# Changes to a nanobody against a DUF4845 domain-containing protein

The target is a DUF4845 domain-containing protein from an Acidobacteriota bacterium, and the binder is a nanobody. Residues are numbered sequentially along each chain.

Target sequence: MFKKLISLAIFLALAYATVNAGTVYIRYQQFKDAVRETALFAGTKSDDQLKARVMELAQRDNVPLDPEYVHIERVADRVTITASYVEMIKLLPGYERQWQFDIVTR

Starting nanobody: EVQLLESGGGLVQPGGSLRLSCAASGRLFRLGILAWFRQAPGKERELVSEILADGGTNYADSVKGRFTISRDNSKNTLYLQMNSLKPEDTAVYYCNALWVTPFSAEDYWGQGTLVTVSS

Predicted structure:
Amino acid sequence: MFKKLISLAIFLALAYATVNAGTVYIRYQQFKDAVRETALFAGTKSDDQLKARVMELAQRDNVPLDPEYVHIERVADRVTITASYVEMIKLLPGYERQWQFDIVTR
Amino acid sequence: EVQLLESGGGLVQPGGSLRLSCAASGRLFRLGILAWFRQAPGKERELVSEILADGGTNYADSVKGRFTISRDNSKNTLYLQMNSLKPEDTAVYYCNALWVTPFSAEDYWGQGTLVTVSS
């Protein structure tokens, strides 16, 4: 009985953490894809316009992005957007750890 | 690259207080998990306290209520306020910064500052 209750508790904790981490990771992938598209179709947009678009996408996808960690770089005719942010992952009720996500477009 | 430099260690009597500082370089300071570790002679390095990017804190049981971790993002500085110091708190204290991604964890360590609690 006692060992079975501990095993169930461990399973539920892992499931809780996996769902929470998975949701955060999916949001990251969606945001990353949108940022890559923004860089790909940057055209003649200014750095300020690109940054504003990235911040709009972050709000849409509920990504906690600080404008300070968004950088636009132009080399030749290529636009590279970098963005870095942190998500809090709930591993147990009342216990969180954090993951950093870094986006670097080509 | 992140560089960490501890300061504020020294000799103090039991019951006294010290404030440790850790000056950090690098633009990603706010995104890291910041922590203080300590290593007493003949012992393994142990976590004392940590602070998350959102301000959440954790403390080792042996220091709860006596030590307070904080940071100042504008100065890129991590602090540890140590009150009611005991001889068992004697150790070299290290500043640590950790960046965790879904696929990796990368950490940096300071050189350490010695804290001695003795009458």

All structures here are models, and every effect on binding is a computed estimate that no experiment has yet tested.

## Glycine 32 to leucine, proline 102 to arginine

Gly32, in CDR1, made only slight contact with target Gln98. Pro102, in CDR3, packed against target Tyr25, Trp99 and Phe101. The mutant was a far poorer predicted binder than the starting design, and the model no longer placed it with confidence. Arginine puts a charge where proline had met three aromatic residues, a likely problem, though Leu32 may have contributed. Neither change was kept.

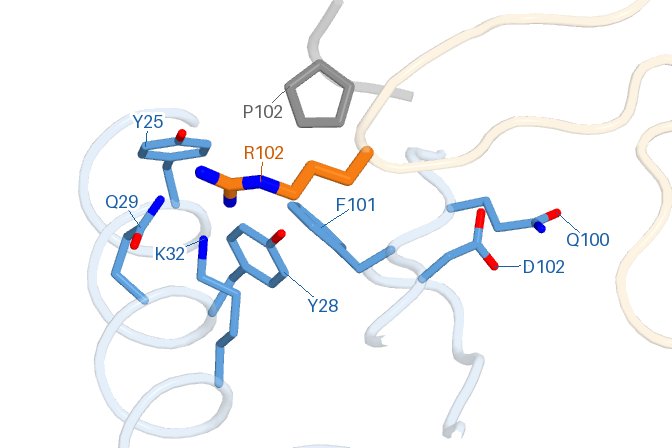
Proline 102 (gray) to arginine (orange), laid onto the earlier design's pose, with target residues including Tyr25, Gln100 and Phe101 in blue. Throughout, dashed lines are the polar contacts of just the one model drawn; some don't hold up in repeat predictions, and the text doesn't count them.

## Leucine 52 to phenylalanine, threonine 101 to glycine

Leu52, in CDR2, packed on target Met88 and Gln98, while Thr101, in CDR3, lightly touched Trp99, Gln100 and Asp102. Predicted affinity decreased sharply, with no reliable placement of the mutant. Phenylalanine may be too bulky beside Met88, and glycine may loosen CDR3; the pair cannot be separated. The starting design remained the working design.

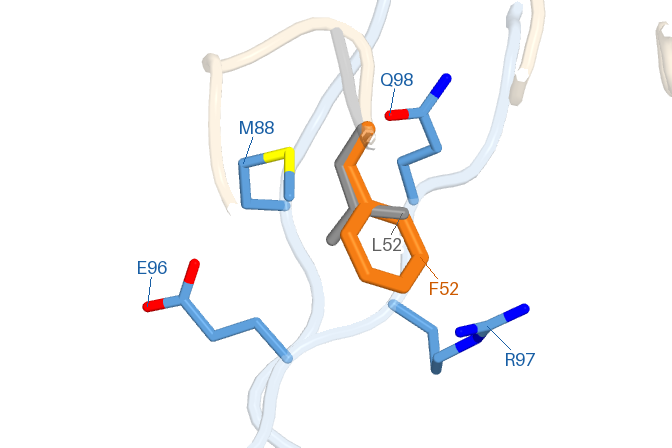
Leucine 52 to phenylalanine, laid onto the earlier design's pose, with target Met88, Glu96, Arg97 and Gln98.

## Glycine 32 to tryptophan, aspartate 54 to serine

Gly32 again offered only its slight contact with Gln98. Asp54, in CDR2, packed on target Met88 but sat close to Glu96, which carries the same charge. This mutant was a better predicted binder, and both changes were carried forward. Trp32 lightly touched Gln98 and Gln100, and Ser54 only Gln98. Elsewhere, Leu28 gained packing on Ser84, and Arg30 a hydrogen bond to Tyr69. Removing the repulsion near Glu96 probably helped, but the share owed to Trp32 is unknown.

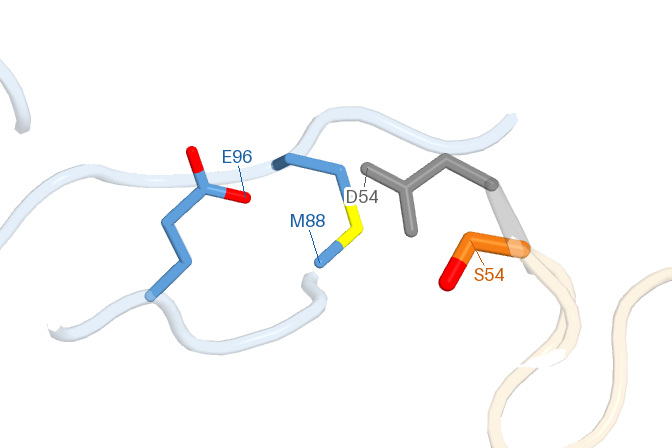
Aspartate 54 to serine, with target Met88 and Glu96.

## Glutamate 50 to aspartate, leucine 52 to serine

Glu50, in CDR2, formed a salt bridge with target Arg97. Leu52 now made only light contact with Met88 and Gln98. The mutant was a far poorer predicted binder than the working design, and its placement became uncertain. Aspartate keeps the charge on a shorter side chain, which may not reach Arg97 as well; serine also removes greasy surface. Both changes were dropped.

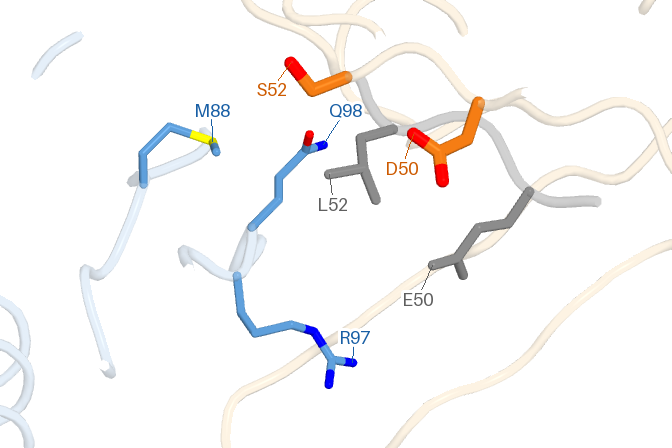
Leucine 52 to serine and glutamate 50 to aspartate, with target Met88, Arg97 and Gln98.

## Tryptophan 32 to glutamine, valine 100 to tyrosine

Trp32 lightly touched Gln98 and Gln100. Val100, in CDR3, was joined to target Gln100 by hydrogen bonds between the two backbones. Predicted affinity fell a long way, and the model lost confidence in the complex. Tyrosine's backbone could in principle bond as valine's did, so its larger side chain may be what disturbed the fit, unless losing Trp32 mattered more. The working design was unchanged.

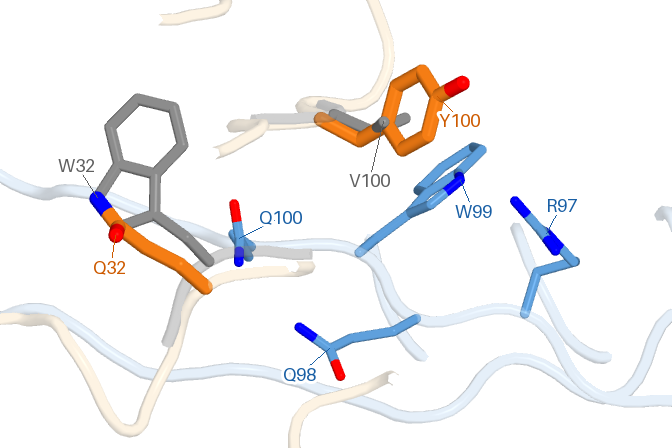
Valine 100 to tyrosine and tryptophan 32 to glutamine, with target Arg97, Gln98, Trp99 and Gln100.

## Leucine 28 to aspartate, leucine 31 to phenylalanine

Both residues lie in CDR1. Leu28 packed on target Tyr69 and Ser84; Leu31 packed on Tyr69, Ser84 and Val86, while its backbone bonded to Gln98 and Gln100. With both replaced, the nanobody was a far poorer predicted binder and had no dependable placement. Aspartate brings charge to a greasy contact, and phenylalanine is larger than leucine; either could be to blame. Both leucines stayed.

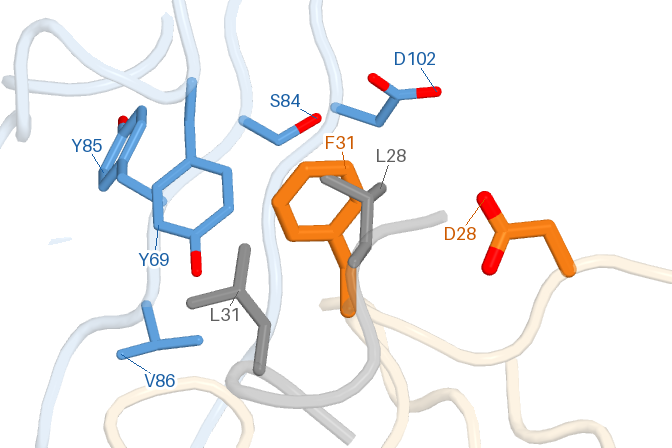
Leucine 31 to phenylalanine and leucine 28 to aspartate, with target residues including Tyr69, Ser84 and Val86.

## Tryptophan 99 to alanine, phenylalanine 103 to glycine

In CDR3, Trp99 packed on target Gln100, Phe101 and Asp102, and its side chain hydrogen-bonded to the backbone of Gln100. Phe103 packed on Tyr25. Predicted affinity decreased sharply, and the binding arrangement could not be modeled confidently. The mutant gives up two large aromatic side chains at once, a plausible reason for the loss. Neither change was retained.

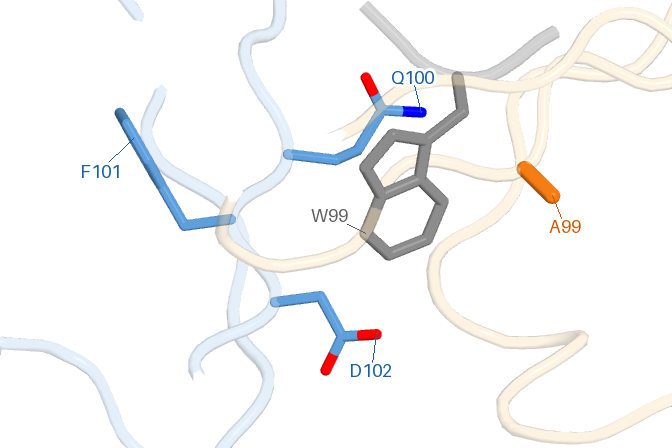
Tryptophan 99 to alanine, laid onto the earlier design's pose, with target Gln100, Phe101 and Asp102.

## Arginine 30 to alanine, leucine 52 to threonine

Arg30, in CDR1, formed salt bridges with target Asp66 and Glu68 and both bonded to and packed on Tyr69. Leu52 lightly touched Met88 and Gln98. Predicted affinity was essentially unchanged, so the working design was kept. Ala30 only grazed Tyr69, Thr52 only Gln98, and Trp99 lost its hydrogen bond to Gln100. The contacts alone do not explain how so much could be lost without a predicted penalty.

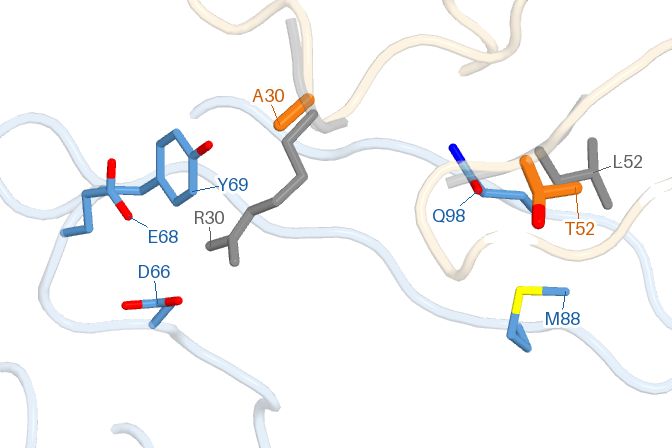
Arginine 30 to alanine and leucine 52 to threonine, with target Asp66, Glu68, Tyr69, Met88 and Gln98.

## Alanine 53 to glutamine, threonine 101 to isoleucine

Ala53, in CDR2, packed on target Val86, and its backbone bonded to Gln98. Thr101 lightly touched Trp99 and Gln100. The mutant was a far poorer predicted binder, without a trustworthy placement. Glutamine is longer and more polar than alanine, so it may crowd the contact with Val86, though isoleucine 101 cannot be ruled out. The working design still carried Ala53 and Thr101.

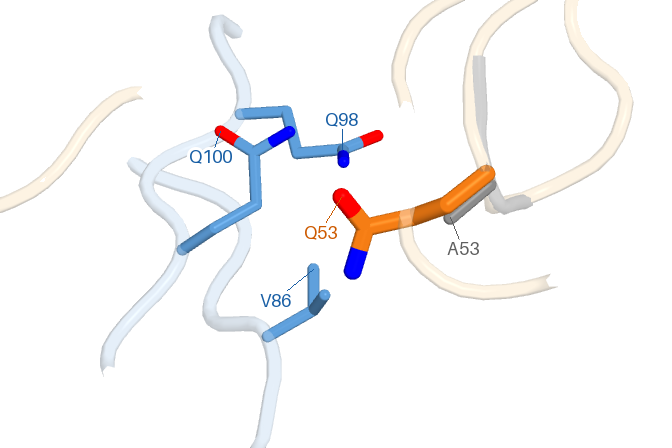
Alanine 53 to glutamine, laid onto the earlier design's pose, with target Val86, Gln98 and Gln100.

## Leucine 31 to isoleucine, serine 54 to valine

Leu31 packed on Tyr69, Ser84 and Val86 and used its backbone to bond to Gln98 and Gln100. Ser54 lightly touched Gln98. Predicted affinity dropped greatly, even though most contacts survived: Ile31 packed on Tyr69, Val86 and Gln100 and kept both backbone bonds, and Val54 touched Val86 and Gln98. Arg30's bond to Tyr69 and Trp99's to Gln100 disappeared, but the arginine 30 to alanine mutant had lost both without a penalty. The contacts leave this result largely unexplained, and both changes were discarded.

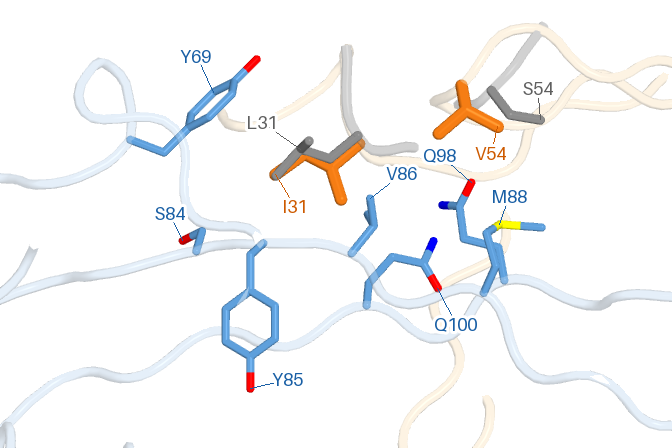
Leucine 31 to isoleucine and serine 54 to valine, with target residues including Tyr69, Val86, Gln98 and Gln100.

## Alanine 53 to asparagine, valine 100 to asparagine

Ala53 packed on Val86 and bonded through its backbone to Gln98; Val100 paired backbone to backbone with Gln100. The outcome was a far poorer predicted binder that the model could not place securely. Asparagine is more polar than either original residue, which may suit neither site, but the two effects are tangled together. Alanine and valine remained.

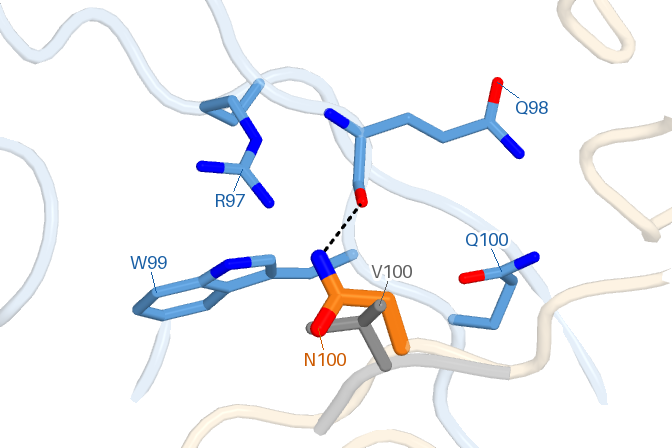
Valine 100 to asparagine, with target Arg97, Gln98, Trp99 and Gln100.

## Tryptophan 99 to phenylalanine, valine 100 to asparagine

Trp99 packed on Gln100, Phe101 and Asp102, with its side chain bonded to the backbone of Gln100. Val100 held its backbone pairing with Gln100. Predicted affinity again decreased sharply, and confidence in the modeled complex was lost. Phenylalanine keeps an aromatic ring but is smaller and lacks tryptophan's hydrogen-bonding group. Asn100 could equally be responsible. The working design did not change.

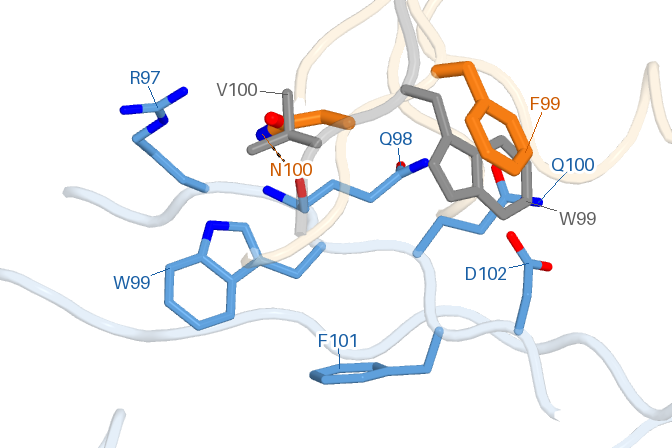
Valine 100 to asparagine and tryptophan 99 to phenylalanine, with target residues including Trp99, Gln100 and Phe101.

## Leucine 31 to tyrosine, threonine 101 to lysine

Leu31 packed on Tyr69, Ser84 and Val86, with backbone bonds to Gln98 and Gln100, while Thr101 lightly touched Trp99 and Gln100. This mutant was a far poorer predicted binder, with no settled position on the target. Tyrosine is bulkier and more polar than leucine, which may not suit this contact, but Lys101 adds a charge of its own. Both changes were rejected.

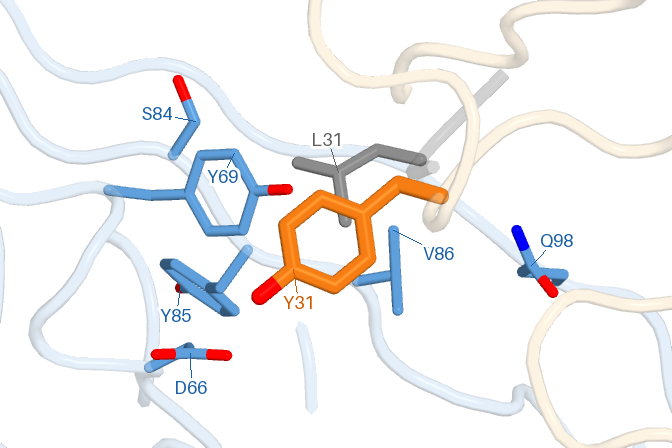
Leucine 31 to tyrosine, with target residues including Asp66, Tyr69, Ser84 and Val86.

## Threonine 101 to asparagine, proline 102 to phenylalanine

Thr101 made light contact with Trp99 and Gln100. Pro102 packed on Tyr25, Trp99 and Phe101. Predicted affinity increased, and both changes entered the working design. The side chain of Asn101 bonded to the backbone of Gln100 and packed on Phe101, while Phe102 packed on Ala21, Val24, Tyr25 and Trp99. A polar group bonding to backbone and a larger greasy surface both look favorable, though their shares were not separated.

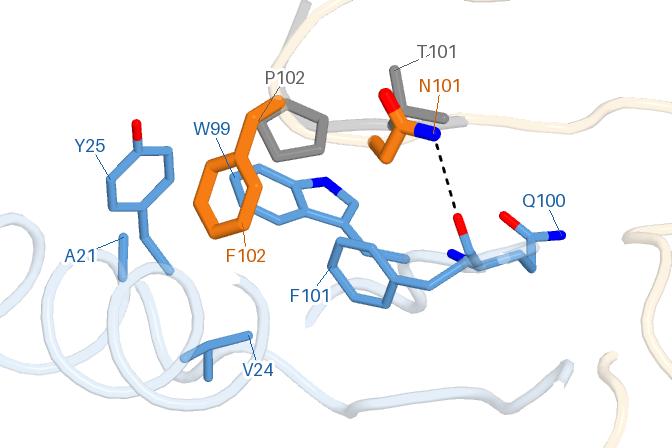
Proline 102 to phenylalanine and threonine 101 to asparagine, with target residues including Ala21, Val24, Tyr25 and Gln100.

## Arginine 30 to phenylalanine, isoleucine 33 to histidine

Arg30 now had a salt bridge with Asp66, as well as a hydrogen bond to and packing on Tyr69. Ile33, in CDR1, packed on Gln98 and Gln100. The mutant was a far poorer predicted binder than the new working design, and its placement was unreliable. Since alanine at 30 had been tolerated, losing arginine's charge is not an obvious cause; phenylalanine's bulk or the more polar His33 may be. Neither change was adopted.

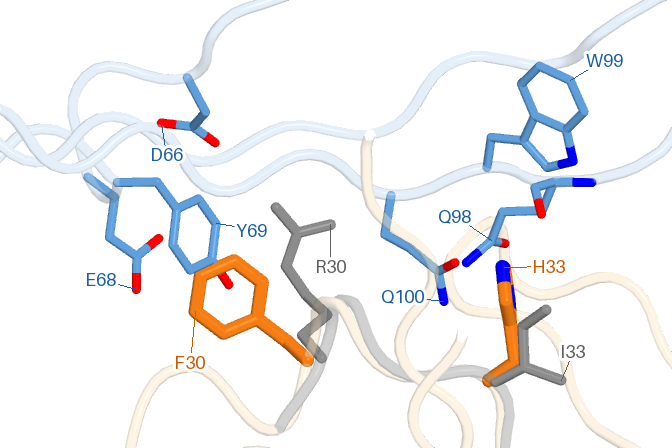
Arginine 30 to phenylalanine and isoleucine 33 to histidine, laid onto the earlier design's pose, with target residues including Asp66, Tyr69, Gln98 and Gln100.

## Isoleucine 33 to valine, leucine 98 to glycine

Ile33 packed on Gln98 and Gln100. Leu98, in CDR3, bonded through its backbone to Gln100. Predicted affinity decreased by a wide margin, and the model gave no firm placement. Valine is only slightly smaller than isoleucine, whereas glycine removes a whole side chain and adds flexibility, so Gly98 is the likelier culprit, though unproven. Ile33 and Leu98 were kept.

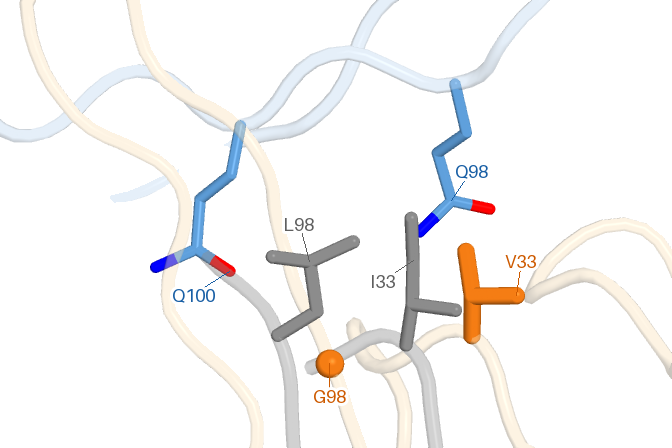
Isoleucine 33 to valine and leucine 98 to glycine, with target Gln98 and Gln100.

## Valine 100 to histidine, phenylalanine 103 to isoleucine

Val100 packed on Trp99 and paired backbone to backbone with Gln100. Phe103 packed on Tyr25 and Tyr28. The mutant was a poorer predicted binder, though it was still placed on the target. His100 kept the backbone pairing and gained a side-chain bond to the backbone of Gln98, but lost its packing on Trp99; Ile103 still packed on both tyrosines. Lost greasy and aromatic contact may outweigh the added bond. The working design stood.

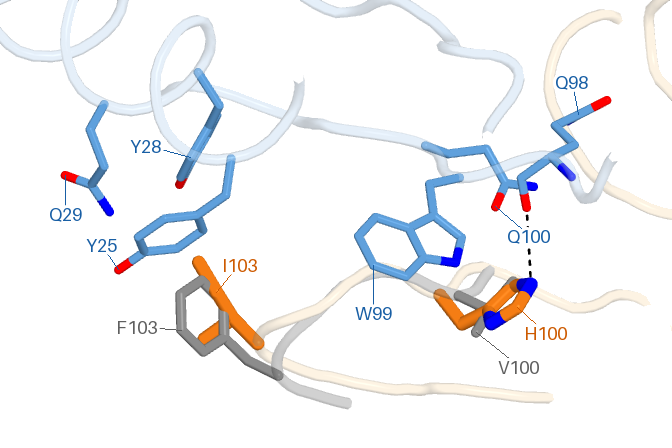
Valine 100 to histidine and phenylalanine 103 to isoleucine, with target residues including Tyr25, Tyr28, Gln98 and Trp99.

## Serine 54 to asparagine, tryptophan 99 to phenylalanine

Ser54 lightly touched Gln98. Trp99 packed on Gln100, Phe101 and Asp102 and bonded through its side chain to the backbone of Gln100. The result was a far poorer predicted binder with no confident arrangement. As Ser54 made so little contact, the smaller ring at 99 is the likelier cause, but Asn54 was not tested apart from it. Both original residues stayed.

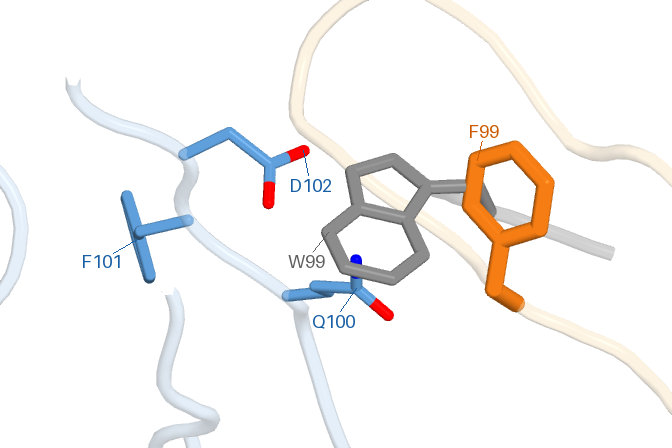
Tryptophan 99 to phenylalanine, with target Gln100, Phe101 and Asp102.

## Valine 100 to histidine, phenylalanine 102 to isoleucine

Val100 packed on Trp99 and held its backbone pairing with Gln100; Phe102 packed on Ala21, Val24, Tyr25 and Trp99. Predicted affinity decreased, and the changes were not kept. His100 retained those contacts and added a side-chain bond to the backbone of Gln98. Ile102 reached only Tyr25 and Trp99, so the smaller greasy contact is a reasonable explanation, although His100 may also have cost something.

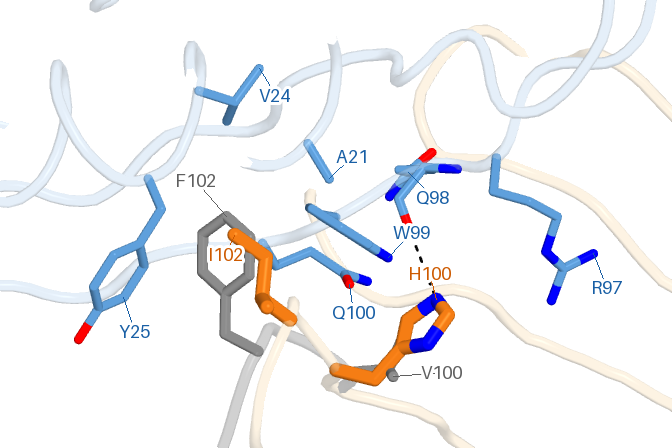
Valine 100 to histidine and phenylalanine 102 to isoleucine, with target residues including Ala21, Val24, Tyr25 and Gln98.

## The final design

The best design overall was the working design carrying Trp32, Ser54, Asn101 and Phe102. It is a far better predicted binder than the starting nanobody, with moderate confidence in its modeled interface.

Final nanobody: EVQLLESGGGLVQPGGSLRLSCAASGRLFRLWILAWFRQAPGKERELVSEILASGGTNYADSVKGRFTISRDNSKNTLYLQMNSLKPEDTAVYYCNALWVNFFSAEDYWGQGTLVTVSS

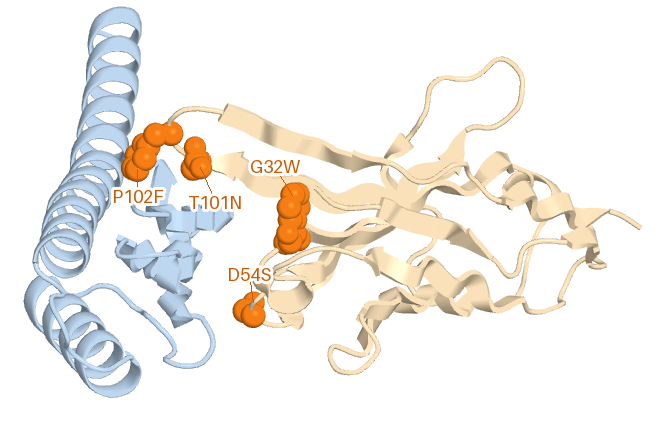
The whole final complex, with the target in pale blue, the binder in pale orange, and the side chains that differ from the start as orange spheres.

## What this target wants from a binder

The predictions favor a CDR3 that lies along target residues 98 to 102 and reaches the helix residues Ala21, Val24 and Tyr25. Position 99 wants tryptophan: both mutants with phenylalanine there, and the one with alanine, fared far worse, though always with a second change. Position 100 favors a small greasy residue, valine, whose backbone pairs with Gln100; tyrosine, asparagine and histidine all appeared in poorer mutants. Asparagine at 101 and a large aromatic residue at 102 came in together, and arginine at 102 is best avoided. Phenylalanine at 103 suits Tyr25 and Tyr28.

In CDR1, leucine at 31 is favored against Tyr69, Ser84 and Val86, since even isoleucine appeared in a much poorer mutant. Leucine at 28 and isoleucine at 33 are also sensible to keep. Arginine at 30 can meet Asp66, but alanine was tolerated there. In CDR2, small alanine at 53 fits beside Val86, and an uncharged residue at 54 avoids Glu96. Position 52 is less clear: threonine was tolerated, while serine and phenylalanine appeared only in failing pairs. Because every mutant carried two changes, these preferences are best tested one at a time.